# A minibinder at the edge of a Bacillales acyltransferase

The surface covered by the binder comprised an exposed strand near the target's C-terminus, the short tail beyond it, and a neighbouring patch of aromatic and aliphatic side chains. The target was an acyltransferase from Bacillales, possibly a single domain of the enzyme, and the binder was an 89-residue miniprotein. All structures and binding outcomes described here came from computation, and none was measured.

Target sequence: MHRNISIGNDVYIAHNAWINGTGGLIIKDEVIISPNVIITTTKHLRKDNKVSNYYSTNQKVIIGKGTWIAGNSTIGMGVEIGSGCIISANSLINKTIRGNNLLIGGVPAYAIKSLGETDV

Starting binder sequence: MSLSLMMENVSSATEQEMEQLLKEGNFDKLADLIVRAIKGGGFIAVLIDKSASDADKAAFEKLYKFLRERRAELKNKKGRIKMVIASDQ

In the starting model, the binder's third strand paired with the target strand through backbone hydrogen bonds to Ser114, Gly116 and Thr118. The binder's third helix lay against the tail, which ended at target Val120, while binder Met6, Glu8 and Phe43 covered the patch around target Tyr12, Ile32 and Trp68. Each variant was built on, and compared with, the best design up to that point, termed the baseline.

## The tail and the rim of the aromatic patch

Introducing Lys78 to Trp into the binder sharply lowered its predicted affinity for the target. The lysine had sat in a loop, only grazing target Val120, and with tryptophan there the complex could not be modelled with confidence. So marginal a contact did not explain the loss, although a bulky aromatic ring may have been poorly accommodated in the loop.

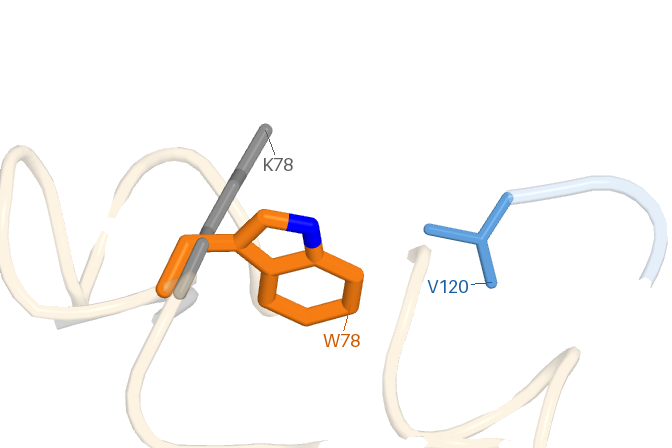
Binder Lys78 to Trp near target Val120, with the old side chain in gray, the new one in orange and target residues in blue. Here and below, any dashes link polar atoms that lie close in one sampled model; some don't hold up in repeat predictions, and the text doesn't count them.

It seemed that Met7 to Ile, in the binder's first strand, left predicted affinity about where it was. Both side chains merely brushed target Trp68, so exchanging a flexible hydrophobic residue for a branched one changed little at the interface. The starting design remained the baseline.

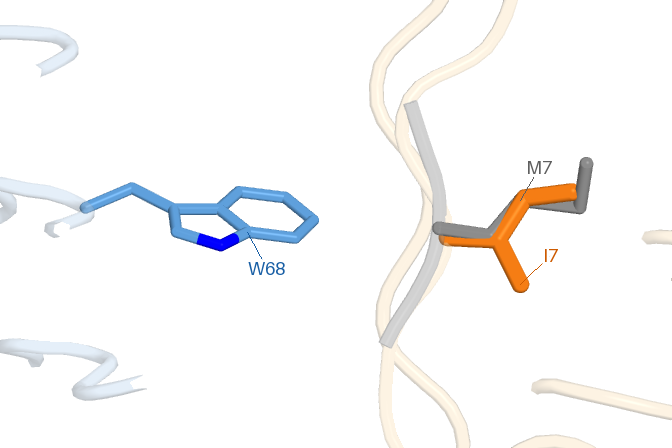
Binder Met7 to Ile beside target Trp68.

The next variant carried Tyr64 to Lys in the third helix, and predicted binding was enhanced. The tyrosine had packed against target Thr118 and hydrogen-bonded to the backbone of Asp119, whereas the lysine hydrogen-bonded to Thr118. Around it, binder Arg68 took up a bond to the Asp119 backbone, Phe60 reached Thr118, and Met83 settled against Val120. A slimmer, positively charged side chain plausibly let the acidic tail sit better against the helix. This variant became the baseline.

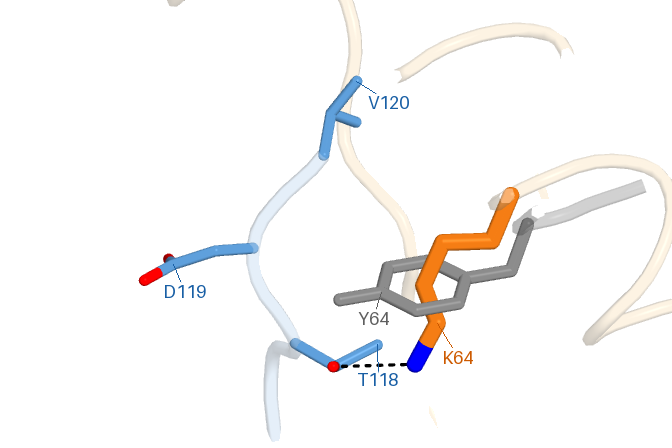
Binder Tyr64 to Lys with target Thr118, Asp119 and Val120.

## The paired strand and its flanks

With Ile85 to Val in place, the binder appeared to match the baseline in predicted affinity. This third-strand residue bonded to target Gly116 through its backbone, which either β-branched side chain allowed. Binder Lys82 gained packing against target Glu117, while Phe60 and Met83 lost theirs against Thr118. The edit was not retained at this stage.

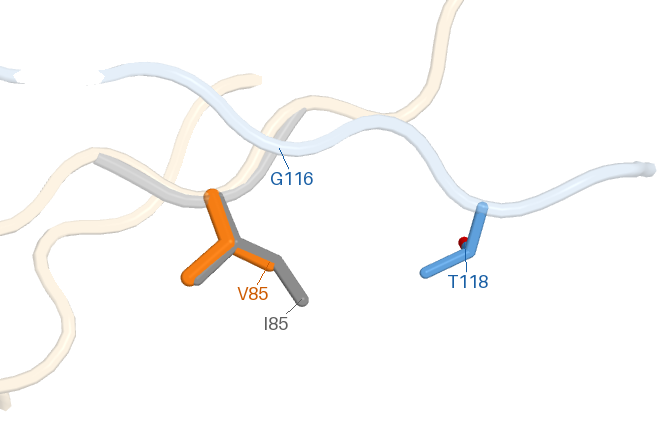
Binder Ile85 to Val with target Gly116 and Thr118.

When Asn9 to Glu was present, in the loop after the first strand, the binder's modelled hold on the target loosened. Glutamate kept both the hydrogen bond and the packing that asparagine had made with target Tyr12, but the adjacent binder Glu8 lost contact with target Ile32. A second negative charge beside Glu8 may have disturbed its seating. The baseline kept asparagine.

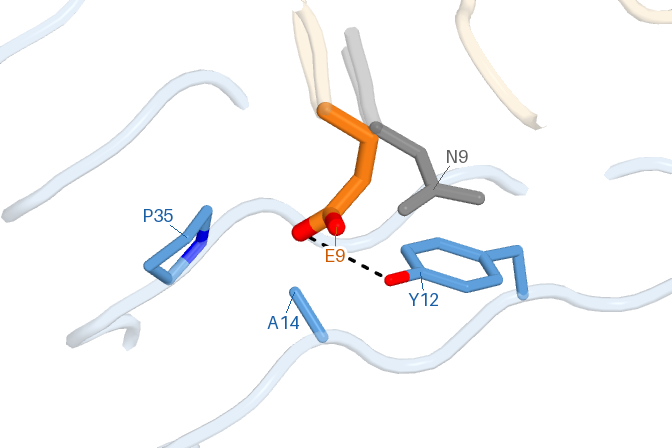
Binder Asn9 to Glu with target Tyr12, Ala14 and Pro35.

The prediction for Val84 to Leu combined with Ile85 to Val was that binding strengthened. Binder Val84 had rested on target Leu115, whereas the longer leucine lay against Glu117, presumably along the nonpolar part of that side chain. Position 85 kept its backbone bond to target Gly116, and binder Met83 lost its packing on Thr118. Because Ile85 to Val alone had been neutral, the leucine was the likelier source of the gain, though it may have needed its smaller neighbour. Both edits joined Lys64 in the baseline.

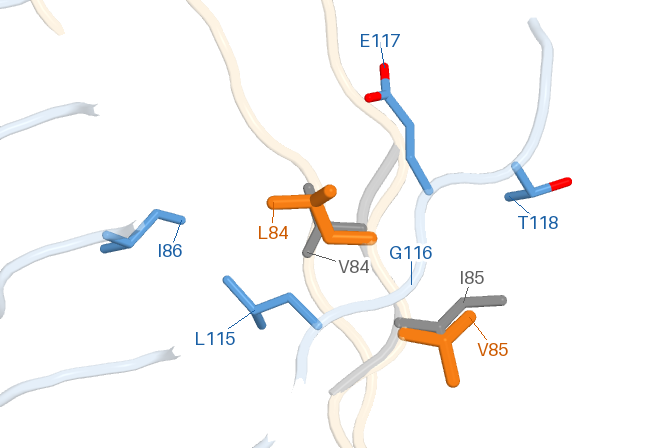
Binder Val84 to Leu and Ile85 to Val with target Ile86, Leu115, Gly116, Glu117 and Thr118.

Introducing Leu47 to Trp into the second strand kept predicted affinity roughly level. The leucine had lain just within reach of target Ile86, and the tryptophan made similarly faint contact with Leu103, so the larger ring found little to cover. Elsewhere, binder Lys64 packed on target Thr118, and Arg80 packed on Glu30 and bonded to its backbone, without evident benefit. The edit was set aside.

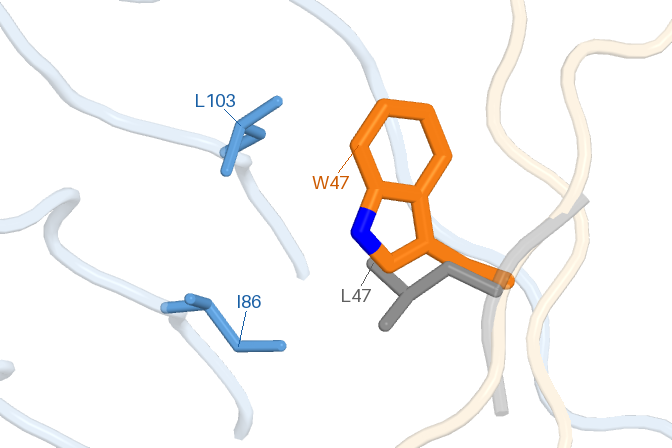
Binder Leu47 to Trp near target Ile86 and Leu103.

It appeared that Glu8 to Tyr, together with Ser87 to Asp, left predicted affinity lower. The tyrosine kept the glutamate's packing on target Tyr12, Ile32, Ser34 and Trp68 and extended it to Ala14, but the hydrogen bond to Ser34 disappeared. Binder Asp87 preserved the strand pairing with target Ser114 and added a further bond to it. Binder Lys82 formed a salt bridge with target Glu117, while Asn9 parted from Tyr12 and Phe60 from Thr118. Broader packing may not have repaid the lost polar contacts around position 8, but the two edits could not be separated, and neither was kept.

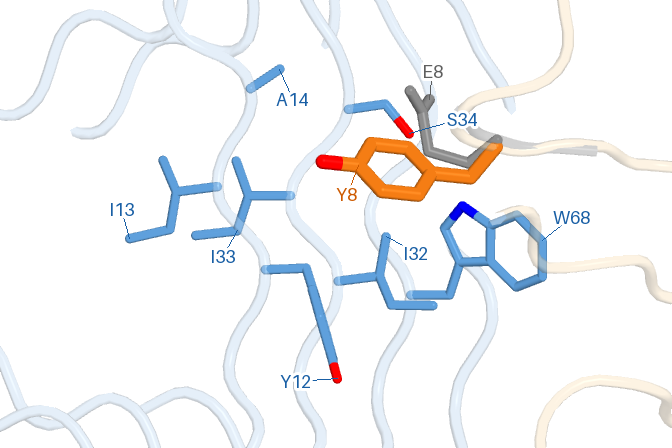
Binder Glu8 to Tyr with target Tyr12, Ala14, Ile32, Ser34 and Trp68.

## The two ends of the target strand

In the variant bearing Arg68 to Lys, predicted binding was essentially preserved. The lysine still packed against target Val120 from the third helix, but lacked the arginine's hydrogen bond to the Asp119 backbone. Binder Arg71 also lost its bond to the Val120 backbone. These bonds at the tip of the tail therefore seemed to contribute little, and the baseline stood.

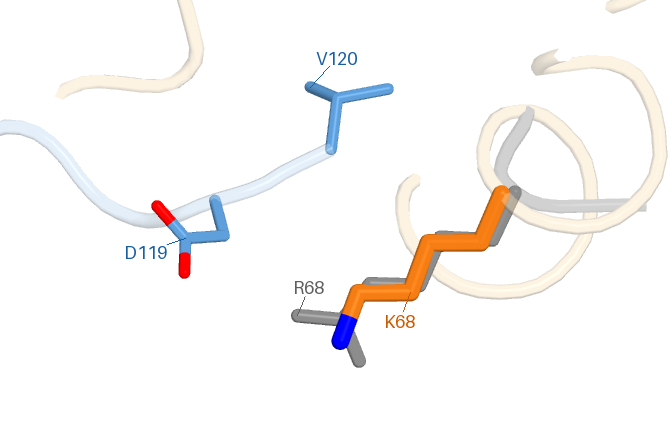
Binder Arg68 to Lys with target Asp119 and Val120.

With Gln89 to Arg at its C-terminus, the binder was expected to perform much like the baseline. The glutamine had packed on target Lys113 and hydrogen-bonded to the backbone of Ala111. The arginine gave up that bond and spread across Leu102, Ala111, Ile112 and Lys113. The extra packing may have been offset by the lost bond or by placing a positive charge beside Lys113, and the edit was not adopted.

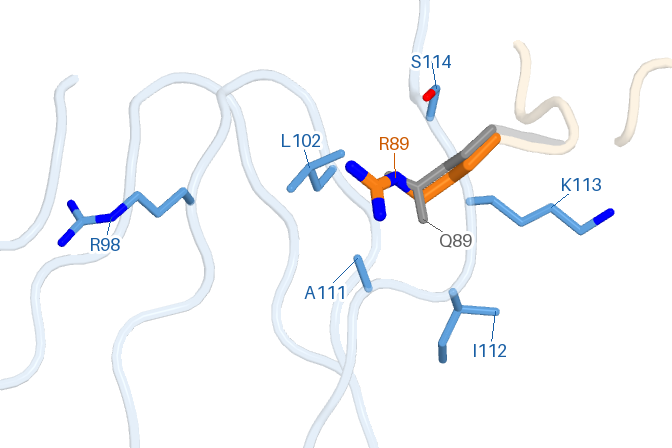
Binder Gln89 to Arg with target Leu102, Ala111, Ile112 and Lys113.

Once Leu47 to Asn and Ala86 to Leu were both present, the modelled hold on the target loosened greatly. Binder Asn47 made no persistent target contact, and binder Leu86 added target Leu115 to the alanine's contact with Lys113. The salt bridge from binder Lys82 to target Glu117 reappeared, but Glu8 came away from Tyr12 and Ile32. Asparagine may have destabilized the binder's sheet, or the bulkier leucine may have shifted the binder off the aromatic patch. Neither edit was examined alone, and both were discarded.

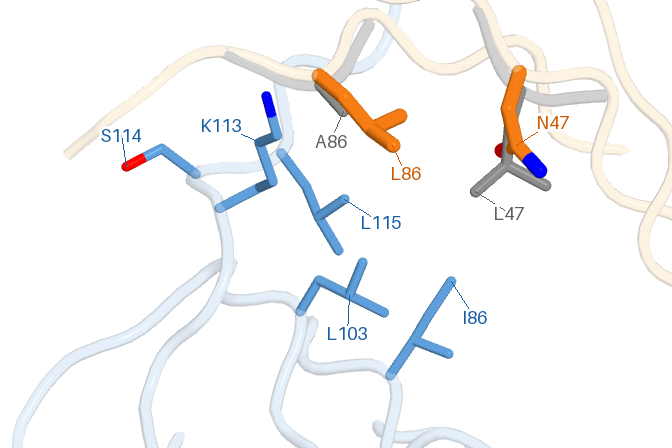
Binder Ala86 to Leu and Leu47 to Asn with target Ile86, Leu103, Lys113, Ser114 and Leu115.

## The aromatic patch and the adjoining strand

The computed expectation was that Phe43 to Gln left binding about unchanged. From the second strand, the phenylalanine had covered target Tyr12, Ile32 and Trp68, of which the glutamine reached only Ile32. Binder Asn9 also lost its hydrogen bond to Tyr12, while Arg80 packed on target Glu30 and bonded to the backbones of Asp10 and Glu30. Either these gains compensated or the ring mattered less than its contacts suggested. Phenylalanine stayed in the baseline.

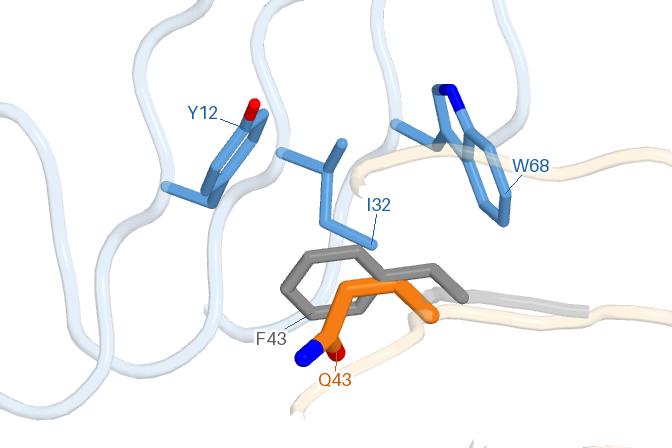
Binder Phe43 to Gln with target Tyr12, Ile32 and Trp68.

Introducing Met83 to His into the third strand greatly reduced predicted affinity. The methionine had paired with target Thr118 through its backbone, and the histidine variant gave no reliable bound arrangement. Since histidine can form the same backbone bond, the side chain was presumably responsible: a rigid, polar ring may not have fitted the space occupied by a pliable hydrophobic chain. Methionine was retained.

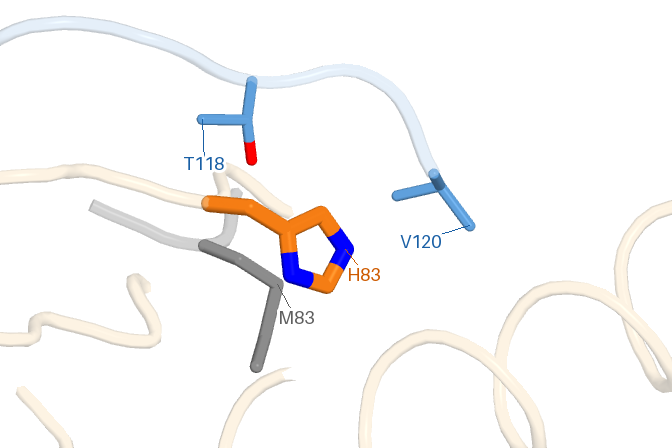
Binder Met83 to His with target Thr118 and Val120.

It seemed that Glu8 to Lys, paired with Val85 to Phe, left predicted affinity far lower. The lysine kept the glutamate's contacts, including the hydrogen bond to target Ser34, and also reached Pro35. The phenylalanine kept the backbone bond to target Gly116 and packed on Gly116 and Glu117. Binder Lys82 again bridged to Glu117, while Phe43 lost contact with Trp68. These contacts did not account for so large a decline. Charge reversal and crowding at the paired strand were both possible causes, and neither edit was carried forward.

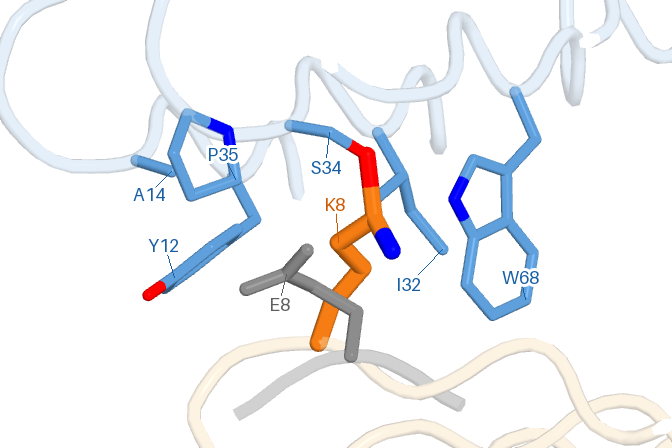
Binder Glu8 to Lys with target Tyr12, Ala14, Ile32, Ser34, Pro35 and Trp68.

A further variant carried Phe43 to Tyr, and modelled binding was maintained. The tyrosine covered target Tyr12, Ile32 and Trp68 as the phenylalanine had, and its hydroxyl formed no hydrogen bond with the target. Like the glutamine result, this suggested a tolerant position. The baseline was unchanged.

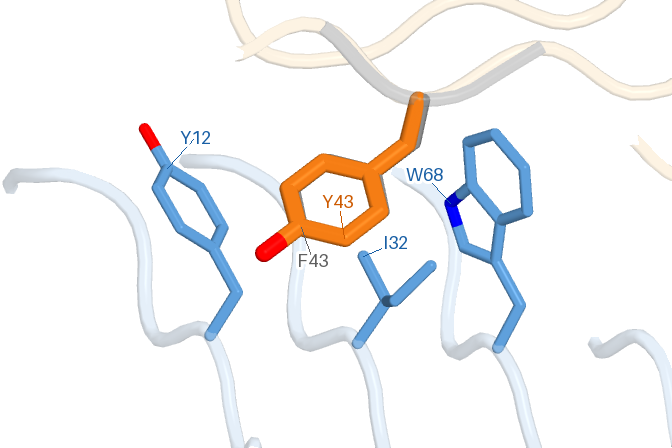
Binder Phe43 to Tyr with target Tyr12, Ile32 and Trp68.

With Lys82 to Arg in the third strand, the binder was predicted to outbind the baseline. The lysine had hydrogen-bonded to the backbone of target Gly66. The arginine bonded instead to the backbone of target Gly84, while packing on Glu117 and forming a salt bridge with it. Binder Lys64 also packed on target Thr118, and Arg80 engaged Glu30, as both had in a neutral variant. A salt bridge from Lys82 had appeared in variants that fared worse, so the advantage probably lay in the guanidinium group's ability to engage the carboxylate and the backbone together. The edit was retained.

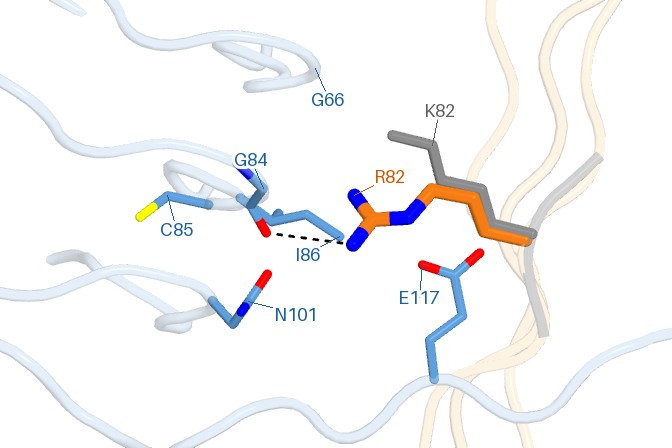
Binder Lys82 to Arg with target Gly66, Gly84 and Glu117.

## The interface as a whole

The best design overall carried Tyr64 to Lys, Lys82 to Arg, Val84 to Leu and Ile85 to Val. It was predicted to bind far better than the starting design, and its interface was modelled with confidence.

Final binder sequence: MSLSLMMENVSSATEQEMEQLLKEGNFDKLADLIVRAIKGGGFIAVLIDKSASDADKAAFEKLKKFLRERRAELKNKKGRIRMLVASDQ

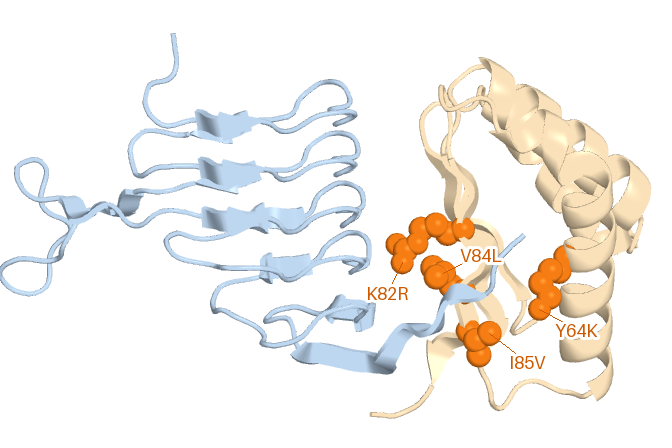
The final complex, with the target in pale blue, the binder in pale orange and the side chains that differ from the start as orange spheres.

The predictions favored a binder that paired with target Ser114, Gly116 and Thr118 through the backbones of its residues 87, 85 and 83. Along that strand they favored methionine at 83, a compact β-branched residue at 85, and arginine at 82 with leucine at 84 to engage target Glu117. Lysine at binder position 64 suited target Thr118 better than tyrosine did. The favored design also kept Asp49 and Asp88 in salt bridges with target Lys113, and Met6 against Trp68, although these positions were never varied. On the aromatic patch it kept Glu8, bonded to target Ser34, and the neutral Asn9 against Tyr12.

Binder positions 7, 43, 68 and 89 tolerated the substitutions tried, as did position 47 with tryptophan, but none offered a predicted gain. The predictions argued against tryptophan at 78, histidine at 83 and glutamate at 9. They also disfavored, as pairs, Tyr8 with Asp87, Asn47 with Leu86, and Lys8 with Phe85, each of which added contacts at an edited residue while losing others on the aromatic patch.